Mutating a minibinder against a MobA-like NTP transferase

The surface this binder covers is mostly helical, with a few loops at its edges, and it mixes aromatic and aliphatic side chains with polar and charged ones. It belongs to a MobA-like NTP transferase domain-containing protein from Alteromonadales. Every structure and binding outcome here is a computed prediction, with no laboratory measurement behind it.

Target sequence: MNAALFNQGCLGVVLAGGKSSRMGSNKALLMRNKTAVNGQENMLSFSKNLLKNIGINNIVVSGSTDGIDVNSENFVTDQFAELGPMGGIYSVIKKYQPKSLLILPVDLPLMTKETLAQLKIKGELAQKACFFSDHFLPLYLPNNAFVEQFFTTHFLQYLQDNKGALSEKNNPNKNGPSIRSMFAQVPHQVLAVKSPQCLFNTNTPQEWQQAQQRFSV

Starting minibinder, 65 residues: NMYEEQANTSYQLAKVLLEIGDEDNLEYELSSMRRRIRDGDPEMKRIYQEYYDKFMKYQEEFLAQ

A model of the two together, with the target as the first chain:
């Protein structure tokens, strides 16, 4: 079980999203340091280590299992597909009932522990959801009544809509709530990032190659 | 009252989950309400306790059928 009850701990969540057709392979397995000695750090390991380096020791992985050893990871499958992109986050919340989460996607190869720590610290001080301008991820998310209300409302709505299947309306393609819609209801704080390149996400081989040219850290 | 709306939504969800036999999600929802009763401020505790008691009465009646 996680440490949230003992230390008011923050649960780390790595979003290891599914295989991207644009990338042609599981982004979580892309190797970050091709030239480093013992350079066996893929993006999954890199992301987990960022969280560990800011003091988050309880980390789970959400997303695709393609090529990931699920026995060596605290993996959480998305059990609420009806909640769309937020279903994975809700699955983690339900399983671990953490007091807060720090959610980091695997497609940020230039992210730094300093930037991620700023997010965690500001979110903990404010007791609000925190994210950087123009980027809903990475996200500090307190598991408070507002967040619970967001998920319970959408889950209830889904169950009620399916009980009334005969009354189908003009909403044939509802795929659940977006992360943006959460912040219409959940108190949040938007932070400026000192180095915007930290937020450069990679969704194509070209973007990955561009990021690799910057790994000279 | 925001707490009232939040507790009522949890209560309505719990009722539907009971009715469809979703025991795992029902227990999660009830556990969440209990945490609000245990850890909330006095107003949150009072409101969530009221809705929790309403659900327990509904559950007793539902299971007696």
């Amino acid at each position: 079980m996680n440490a949230a009850l003992f230390n008011q701990g923050c649960l780390g969540v790595v979003l290891a999203g599914g295989k991207s057709s644009r990338m042609g392979s599981n982004k979580a397995l892309l190797m970050r340091n091709k030239t480093a000695v013992n350079g066996q750090e893929n993006m999954l390991s890199f992301s987990k280590n960022l969280l560990k380096n800011i003091g988050i020791n309880n980390i789970v992985v959400s997303g695709s299992t393609d090529g990931i050893d699920v026995n060596s990871e605290n993996f959480v499958t998305d059990q609420f597909a009806e909640l769309g992109p937020m279903g994975g986050i809700y699955s983690v919340i339900k399983k671990y009932q953490p007091k807060s989460l720090l959610i980091l996607p695997v497609d940020l190869p230039l992210m730094t522990k300093e930037t991620l720590a700023q997010l965690k610290i500001k979110g903990e001080l404010a007791q609000k959801a925190c994210f950087f301008s123009d980027h809903f991820l990475p996200l500090y998310l307190p598991n408070n009544a507002f967040v619970e209300q967001f998920f319970t409302t959408h889950f209830l709505q889904y169950l009620q809509d399916n009980k009334g299947a005969l009354s189908e309306k003009n909403n044939p393609n509802k795929n659940g709530p977006s992360i943006r819609s959460m912040f219409a209801q959940v108190p949040h704080q938007v932070l400026a990032v000192k180095s915007p390149q930290c937020l450069f996400n990679t969704n194509t081989p070209q973007e990955w190659q561009q990021a690799q040219q910057r790994f000279s850290v | 009252n925001m707490y009232e709306e939040q507790a009522n939504t949890s209560y309505q969800l719990a009722k539907v989950l009971l009715e469809i036999g979703d025991e795992d999600n029902l227990e999660y929802e009830l556990s969440s309400m209990r945490r609000r009763i245990r850890d909330g401020d006095p107003e949150m505790k009072r409101i969530y306790q009221e809705y929790y008691d309403k659900f327990m009465k509904y559950q007793e009646e539902f299971l007696a059928q």

Each trial mutates the template, meaning the best design so far. Residues numbered up to 65 in this text are the binder's, and all higher numbers are the target's.

Trial 1 makes T9Y and L13V in the binder's first helix. T9 hydrogen-bonds to the target's Q149, and L13 rests against T152, F155 and L156. Do these mutations hurt binding?

Result: Yes, predicted binding falls sharply, and the variant has no reliable placement. Crowding at 9 or lost packing at 13 could be responsible.

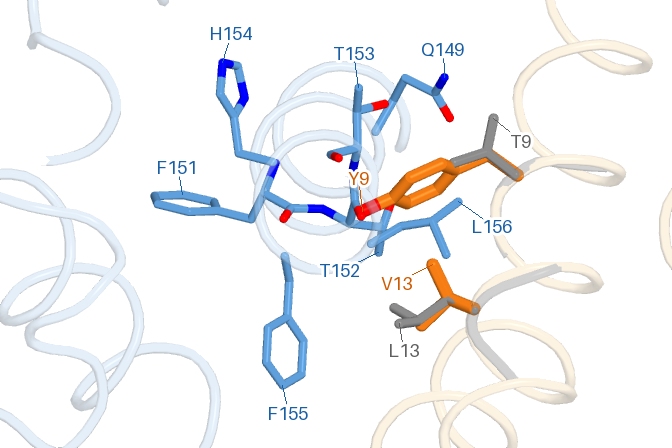
T9Y and L13V laid onto the template's pose, with old side chains gray, new ones orange and target residues, including Q149, T152 and F155, blue. The close-ups each come from a single predicted structure, whose polar contacts are dashed; the text follows the consensus of the predictions, so the two can differ.

For trial 2, consider M2I and E29L. M2 touches the target's F146, while E29, on the second helix, sits near the similarly negative E148. Does the pair raise, lower or preserve binding?

Result: It raises predicted binding greatly, and this variant becomes the template. I2 keeps the F146 contact, and L29 grazes E148 and T152. Elsewhere, V16 reaches L156, I20 meets L159 and D24 forms a salt bridge with K94. Relief of charge repulsion may help, though neither mutation is tested alone.

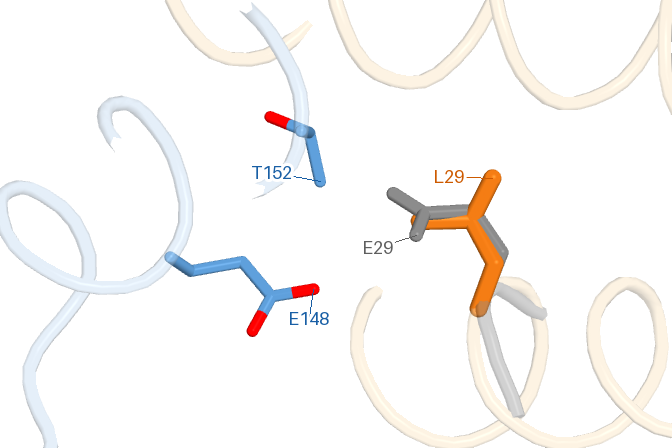
E29L beside the target's E148 and T152.

Trial 3 makes S32K and R36Y in the second helix, where S32 brushes E148 and R36 lies against A145. Would a colleague be right to expect poorer binding?

Result: No, predicted binding is comparable, and the template stays. K32 leans on E148 and Y36 on A145, so the new side chains seem to fill much the same roles.

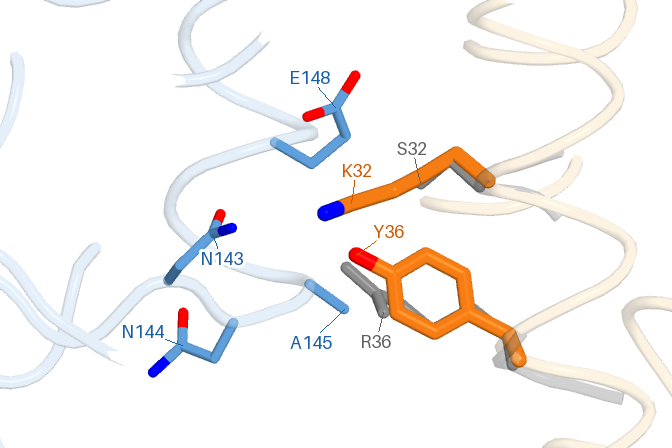
S32K and R36Y with the target's A145 and E148.

Trial 4 pairs L13A with Y28W. L13 touches T152, F155 and L156, while Y28 lies across Y90, K94 and Q97 and hydrogen-bonds to E148. Does binding suffer?

Result: Yes, it is predicted to be far weaker, with no dependable pose. Alanine removes most of leucine's hydrophobic surface and tryptophan lacks tyrosine's hydroxyl, so either could matter.

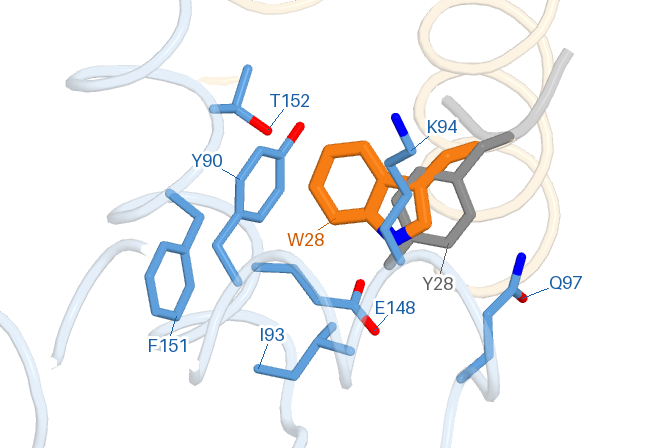
Y28W among the target's Y90, K94, Q97 and E148.

In trial 5, take T9H, L13Y and R36Y. In the template, T9 touches T152 and T153, L13 sits beside F155, and R36 meets A145. Does binding rise, fall or hold?

Result: It falls steeply in the prediction, and the binder's position is uncertain. Y36 is tolerated in trial 3, which points suspicion at the rings added to the first helix.

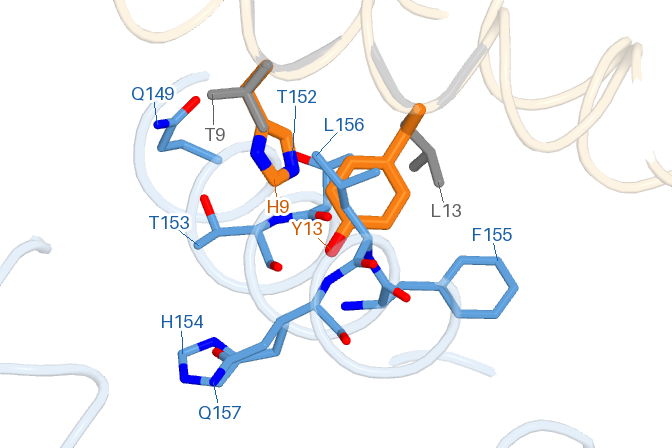
T9H and L13Y laid onto the template's pose near the target's T152, T153 and F155.

Trial 6 brings Q6S and R35T. Q6 rests on A145 and Q149, and R35 hydrogen-bonds to Q97. Is it true that this variant binds more poorly than the template?

Result: Yes, predicted binding is much poorer, and no convincing complex forms. Both replacements are shorter and may fail to reach their partners.

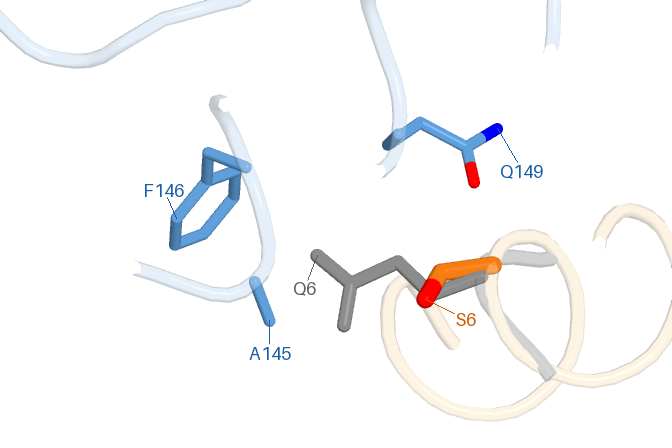
Q6S laid onto the template's pose by the target's A145, F146 and Q149.

Trial 7 combines L29I and R36M. L29 only skims E148 and T152, and R36 contacts A145. Does this harm binding?

Result: Yes, modelled binding drops heavily, leaving no trustworthy pose. The modest contacts of the old residues do not explain so large a loss.

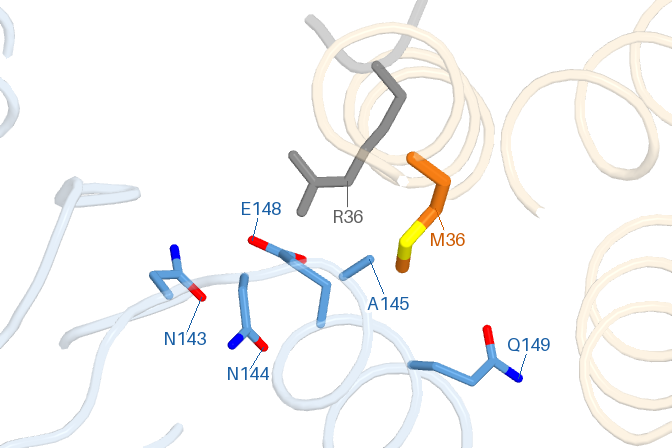
R36M near the target's N144, A145 and E148.

For trial 8, consider E5D and L13Y. E5 lightly touches Q149, while L13 fits against T152, F155 and L156. Is binding raised, lowered or preserved?

Result: Predicted binding is greatly lowered, and the pose is unresolved. Tyrosine may be too bulky at 13, although aspartate could also weaken the helix.

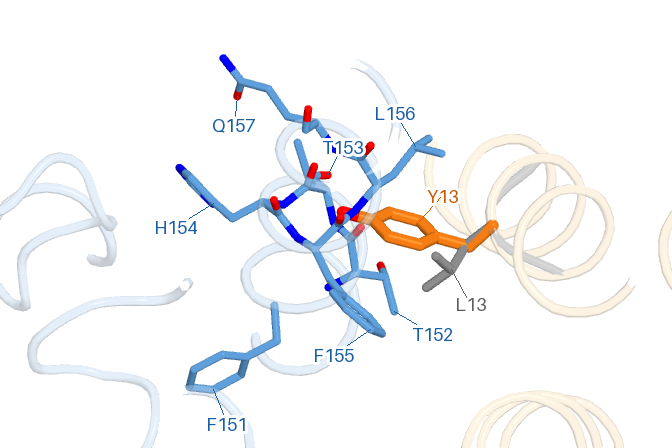
L13Y laid onto the template's pose against the target's T152, F155 and L156.

Trial 9 makes L17A and S31V. L17, on the first helix, presses against F155, and S31, on the second, just reaches Q97. Should we expect weaker binding?

Result: Yes, it is computed to be far weaker, without a settled placement. Lost hydrophobic cover over F155 is a plausible cause, but the valine may contribute.

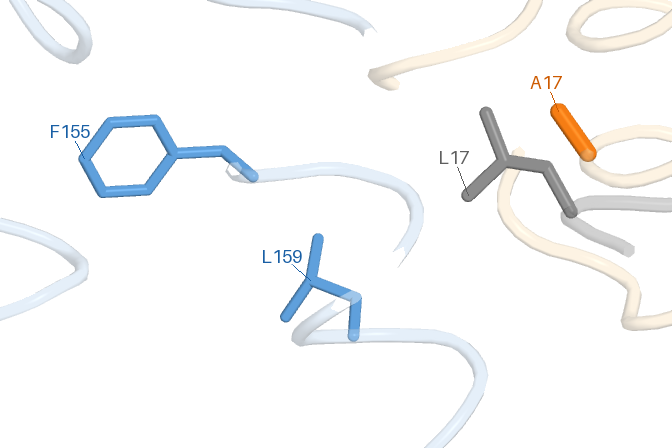
L17A with the target's F155 and L159.

Trial 10 introduces Q6M, L29E and R36F. Q6 touches A145 and Q149, L29 grazes E148 and T152, and R36 lies on A145. Do these mutations hurt binding?

Result: No, they improve predicted binding, and all three pass into the template. M6 adds a contact with F146, and F36 spreads over N144, A145 and E148. Other contacts shift: I2 leaves F146, Q12 replaces V16 on L156, and I20 moves from L159 to G164. E29 again faces a like charge, so broader hydrophobic packing probably outweighs any repulsion.

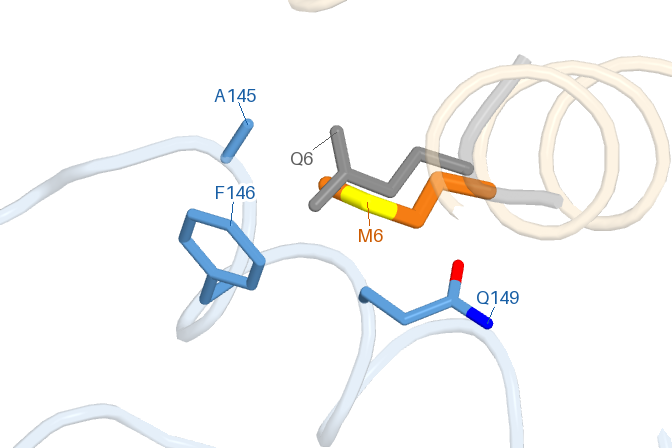
Q6M beside the target's A145, F146 and Q149.

In trial 11, take L13A, F36K and M44Q. L13 sits by F155, F36 covers N144, A145 and E148, and M44 reaches A145 from the third helix. Does binding strengthen, weaken or hold?

Result: It weakens drastically in the prediction, with no credible pose. All three mutations remove hydrophobic surface, and their effects cannot be separated.

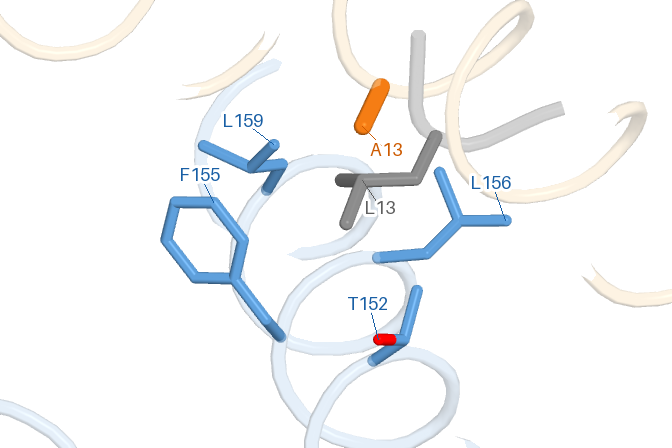
L13A facing the target's T152, F155, L156 and L159.

Trial 12 makes Q12K, E29Q and S32V. Q12 rests on L156, E29 lies near the negative E148, and S32 touches that same glutamate. A colleague expects poorer binding; does the prediction agree?

Result: No, predicted binding is about the same, so the template is kept. K12 and V32 retain the old partners, and Q29 trades the charge clash for a hydrogen bond to Y90. I20 gains L166 while M44 loses A145. The clash may cost little here, or the changes may cancel.

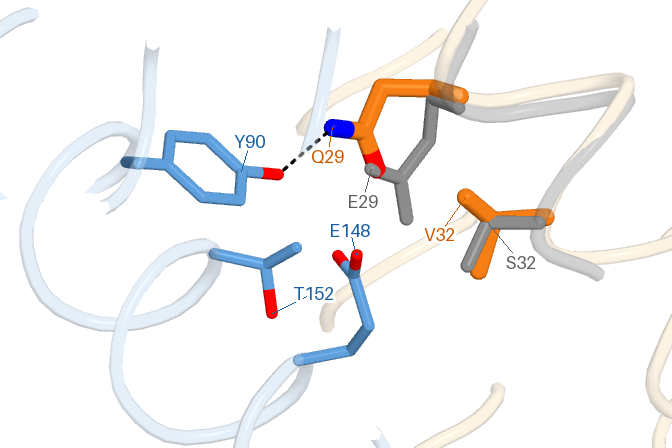
E29Q and S32V with the target's Y90, E148 and T152.

Trial 13 combines L13V, D24Q and F36W. L13 contacts T152, F155 and L156, D24 has its salt bridge to K94, and F36 covers N144, A145 and E148. Is binding harmed?

Result: Yes, predicted binding is far worse. V13 loses T152, Q24 swaps the salt bridge for a hydrogen bond to Q79, and W36 loses A145. M6 also leaves F146 and T9 leaves Q149, and the new contacts along the first helix apparently fail to compensate.

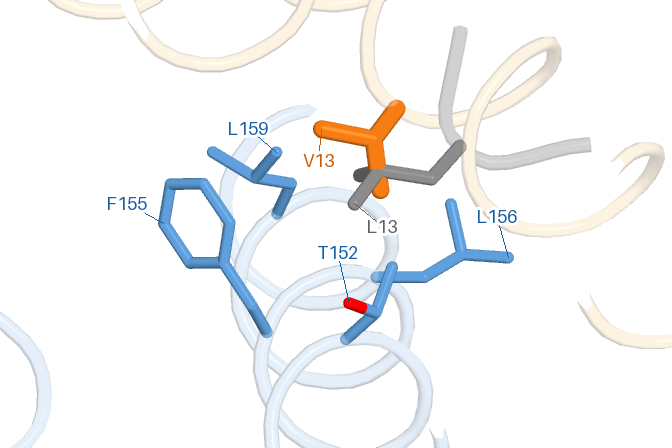
L13V with the target's T152, F155, L156 and L159.

For trial 14, consider L13V, I20W and D24L. L13 lies beside F155, I20 touches the loop residue G164, and D24 pairs with K94. Do they raise, lower or preserve binding?

Result: They lower modelled binding severely, and the binder cannot be placed with confidence. Leucine cannot form the salt bridge, valine has less reach, and tryptophan may crowd the loop.

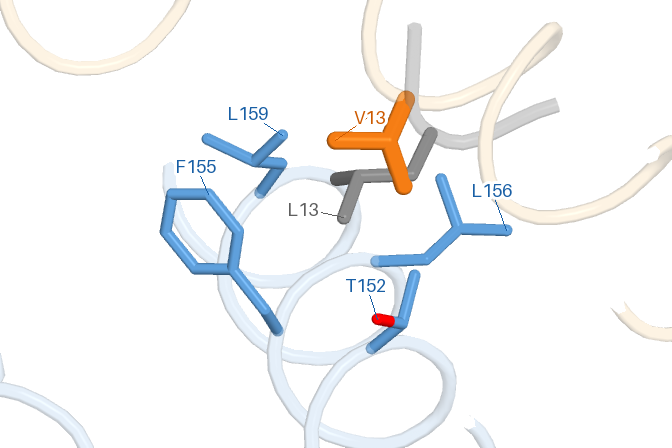
L13V near the target's T152, F155, L156 and L159.

Trial 15 makes D24W and R35L. D24 pairs with K94, and R35 now hydrogen-bonds to the backbone of N143. Is this variant a poorer binder than the template?

Result: Yes, it is predicted to be much poorer. W24 finds no lasting partner, L35 merely brushes Q97, and M6, I20 and Y28 lose contacts too. The original polar links may help hold the binder in position.

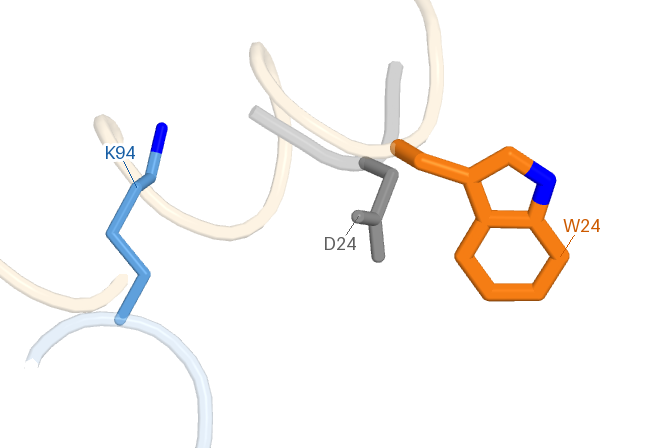
D24W beside the target's K94.

Trial 16 brings M6Q, S32K and M44L. M6 spans A145, F146 and Q149, S32 touches E148, and M44 meets A145. Does binding suffer?

Result: Yes, the computed loss is large. Q6 gives up F146 and L44 has no stable contact, although K32 gains a salt bridge to E148 and a hydrogen bond to T152. Since K32 is tolerated in trial 3, losing the methionines is the likelier cause.

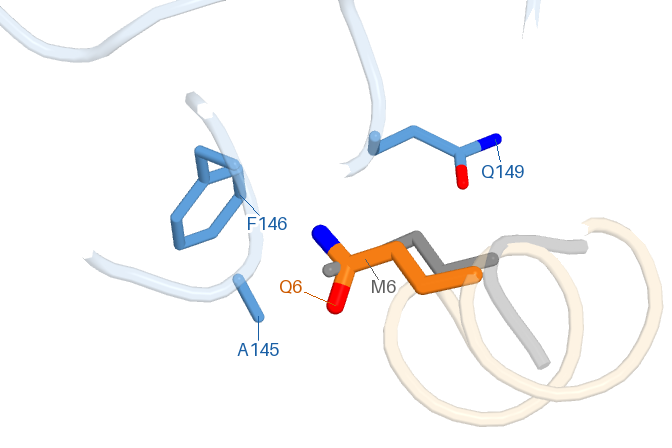
M6Q against the target's A145, F146 and Q149.

In trial 17, take N25W and F36L. N25 nestles against F80 and F155 and hydrogen-bonds to K94, while F36 lies over N144, A145 and E148. Does binding rise, fall or hold?

Result: Predicted binding falls a long way, and no reliable pose emerges. Tryptophan may not fit the asparagine's space, and leucine may cover less than phenylalanine.

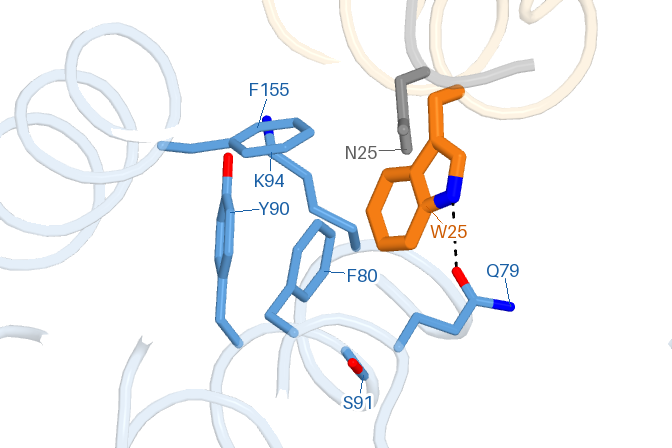
N25W among the target's F80, Y90, K94 and F155.

Trial 18 pairs N25E with Y28F. N25 hydrogen-bonds to K94, and Y28 both touches E148 and hydrogen-bonds to it. Would a colleague be justified in expecting weaker binding?

Result: Yes, modelled binding is far weaker. F28 keeps Y90, K94 and Q97 but loses E148. E25 forms a salt bridge with K94 while D24 loses its own, suggesting that the two acids compete for the lysine. Either change could account for the drop.

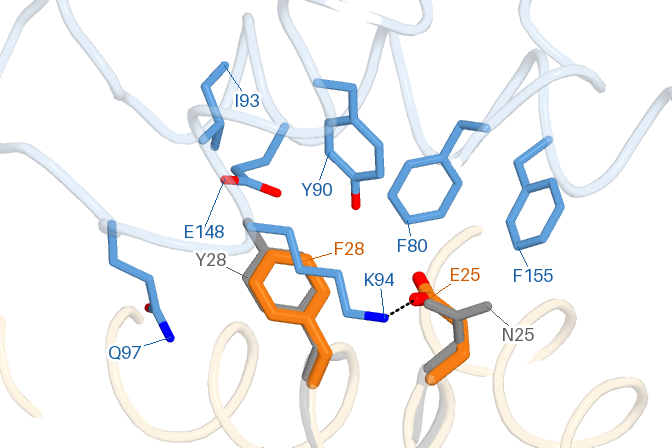
N25E and Y28F with the target's F80, Y90, K94 and E148.

The best design overall is the variant from trial 10, predicted to bind far better than the start and with a confidently modelled interface. It carries M2I, Q6M and R36F, with position 29 back at its original glutamate.

Its sequence: NIYEEMANTSYQLAKVLLEIGDEDNLEYELSSMRRFIRDGDPEMKRIYQEYYDKFMKYQEEFLAQ

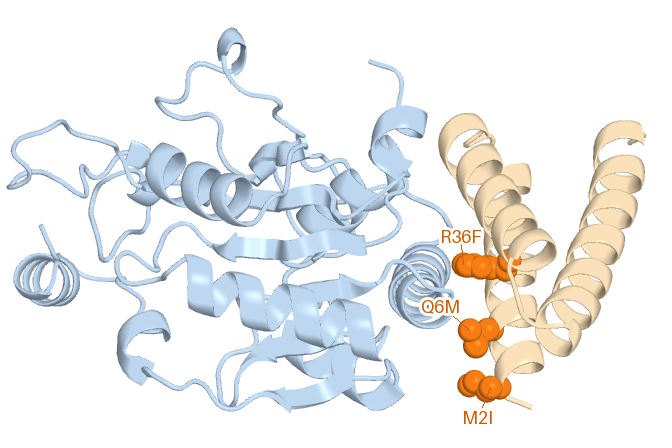
The whole complex, with the target pale blue, the binder pale orange and side chains that differ from the start as orange spheres.

The predictions favor hydrophobic cover on two parts of this target. Around A145 and F146, they favor methionine at binder positions 6 and 44 and phenylalanine at 36. Along T152, F155, L156 and L159, the binder presents L13, V16 and L17. Every variant with a smaller or larger residue at 13 fares far worse, though always alongside other mutations.

They also favor keeping specific polar partners: T9 for the target's Q149, D24 and N25 for K94, Y28 for E148, and R35 for the backbone of N143. Positions 12, 29 and 32 appear to allow some variety, although the variant with isoleucine at 29 fares badly. The predictions argue against shrinking the central leucines, putting large rings at 9, 13, 24 or 25, and giving up existing packing or hydrogen bonds in exchange for a new salt bridge.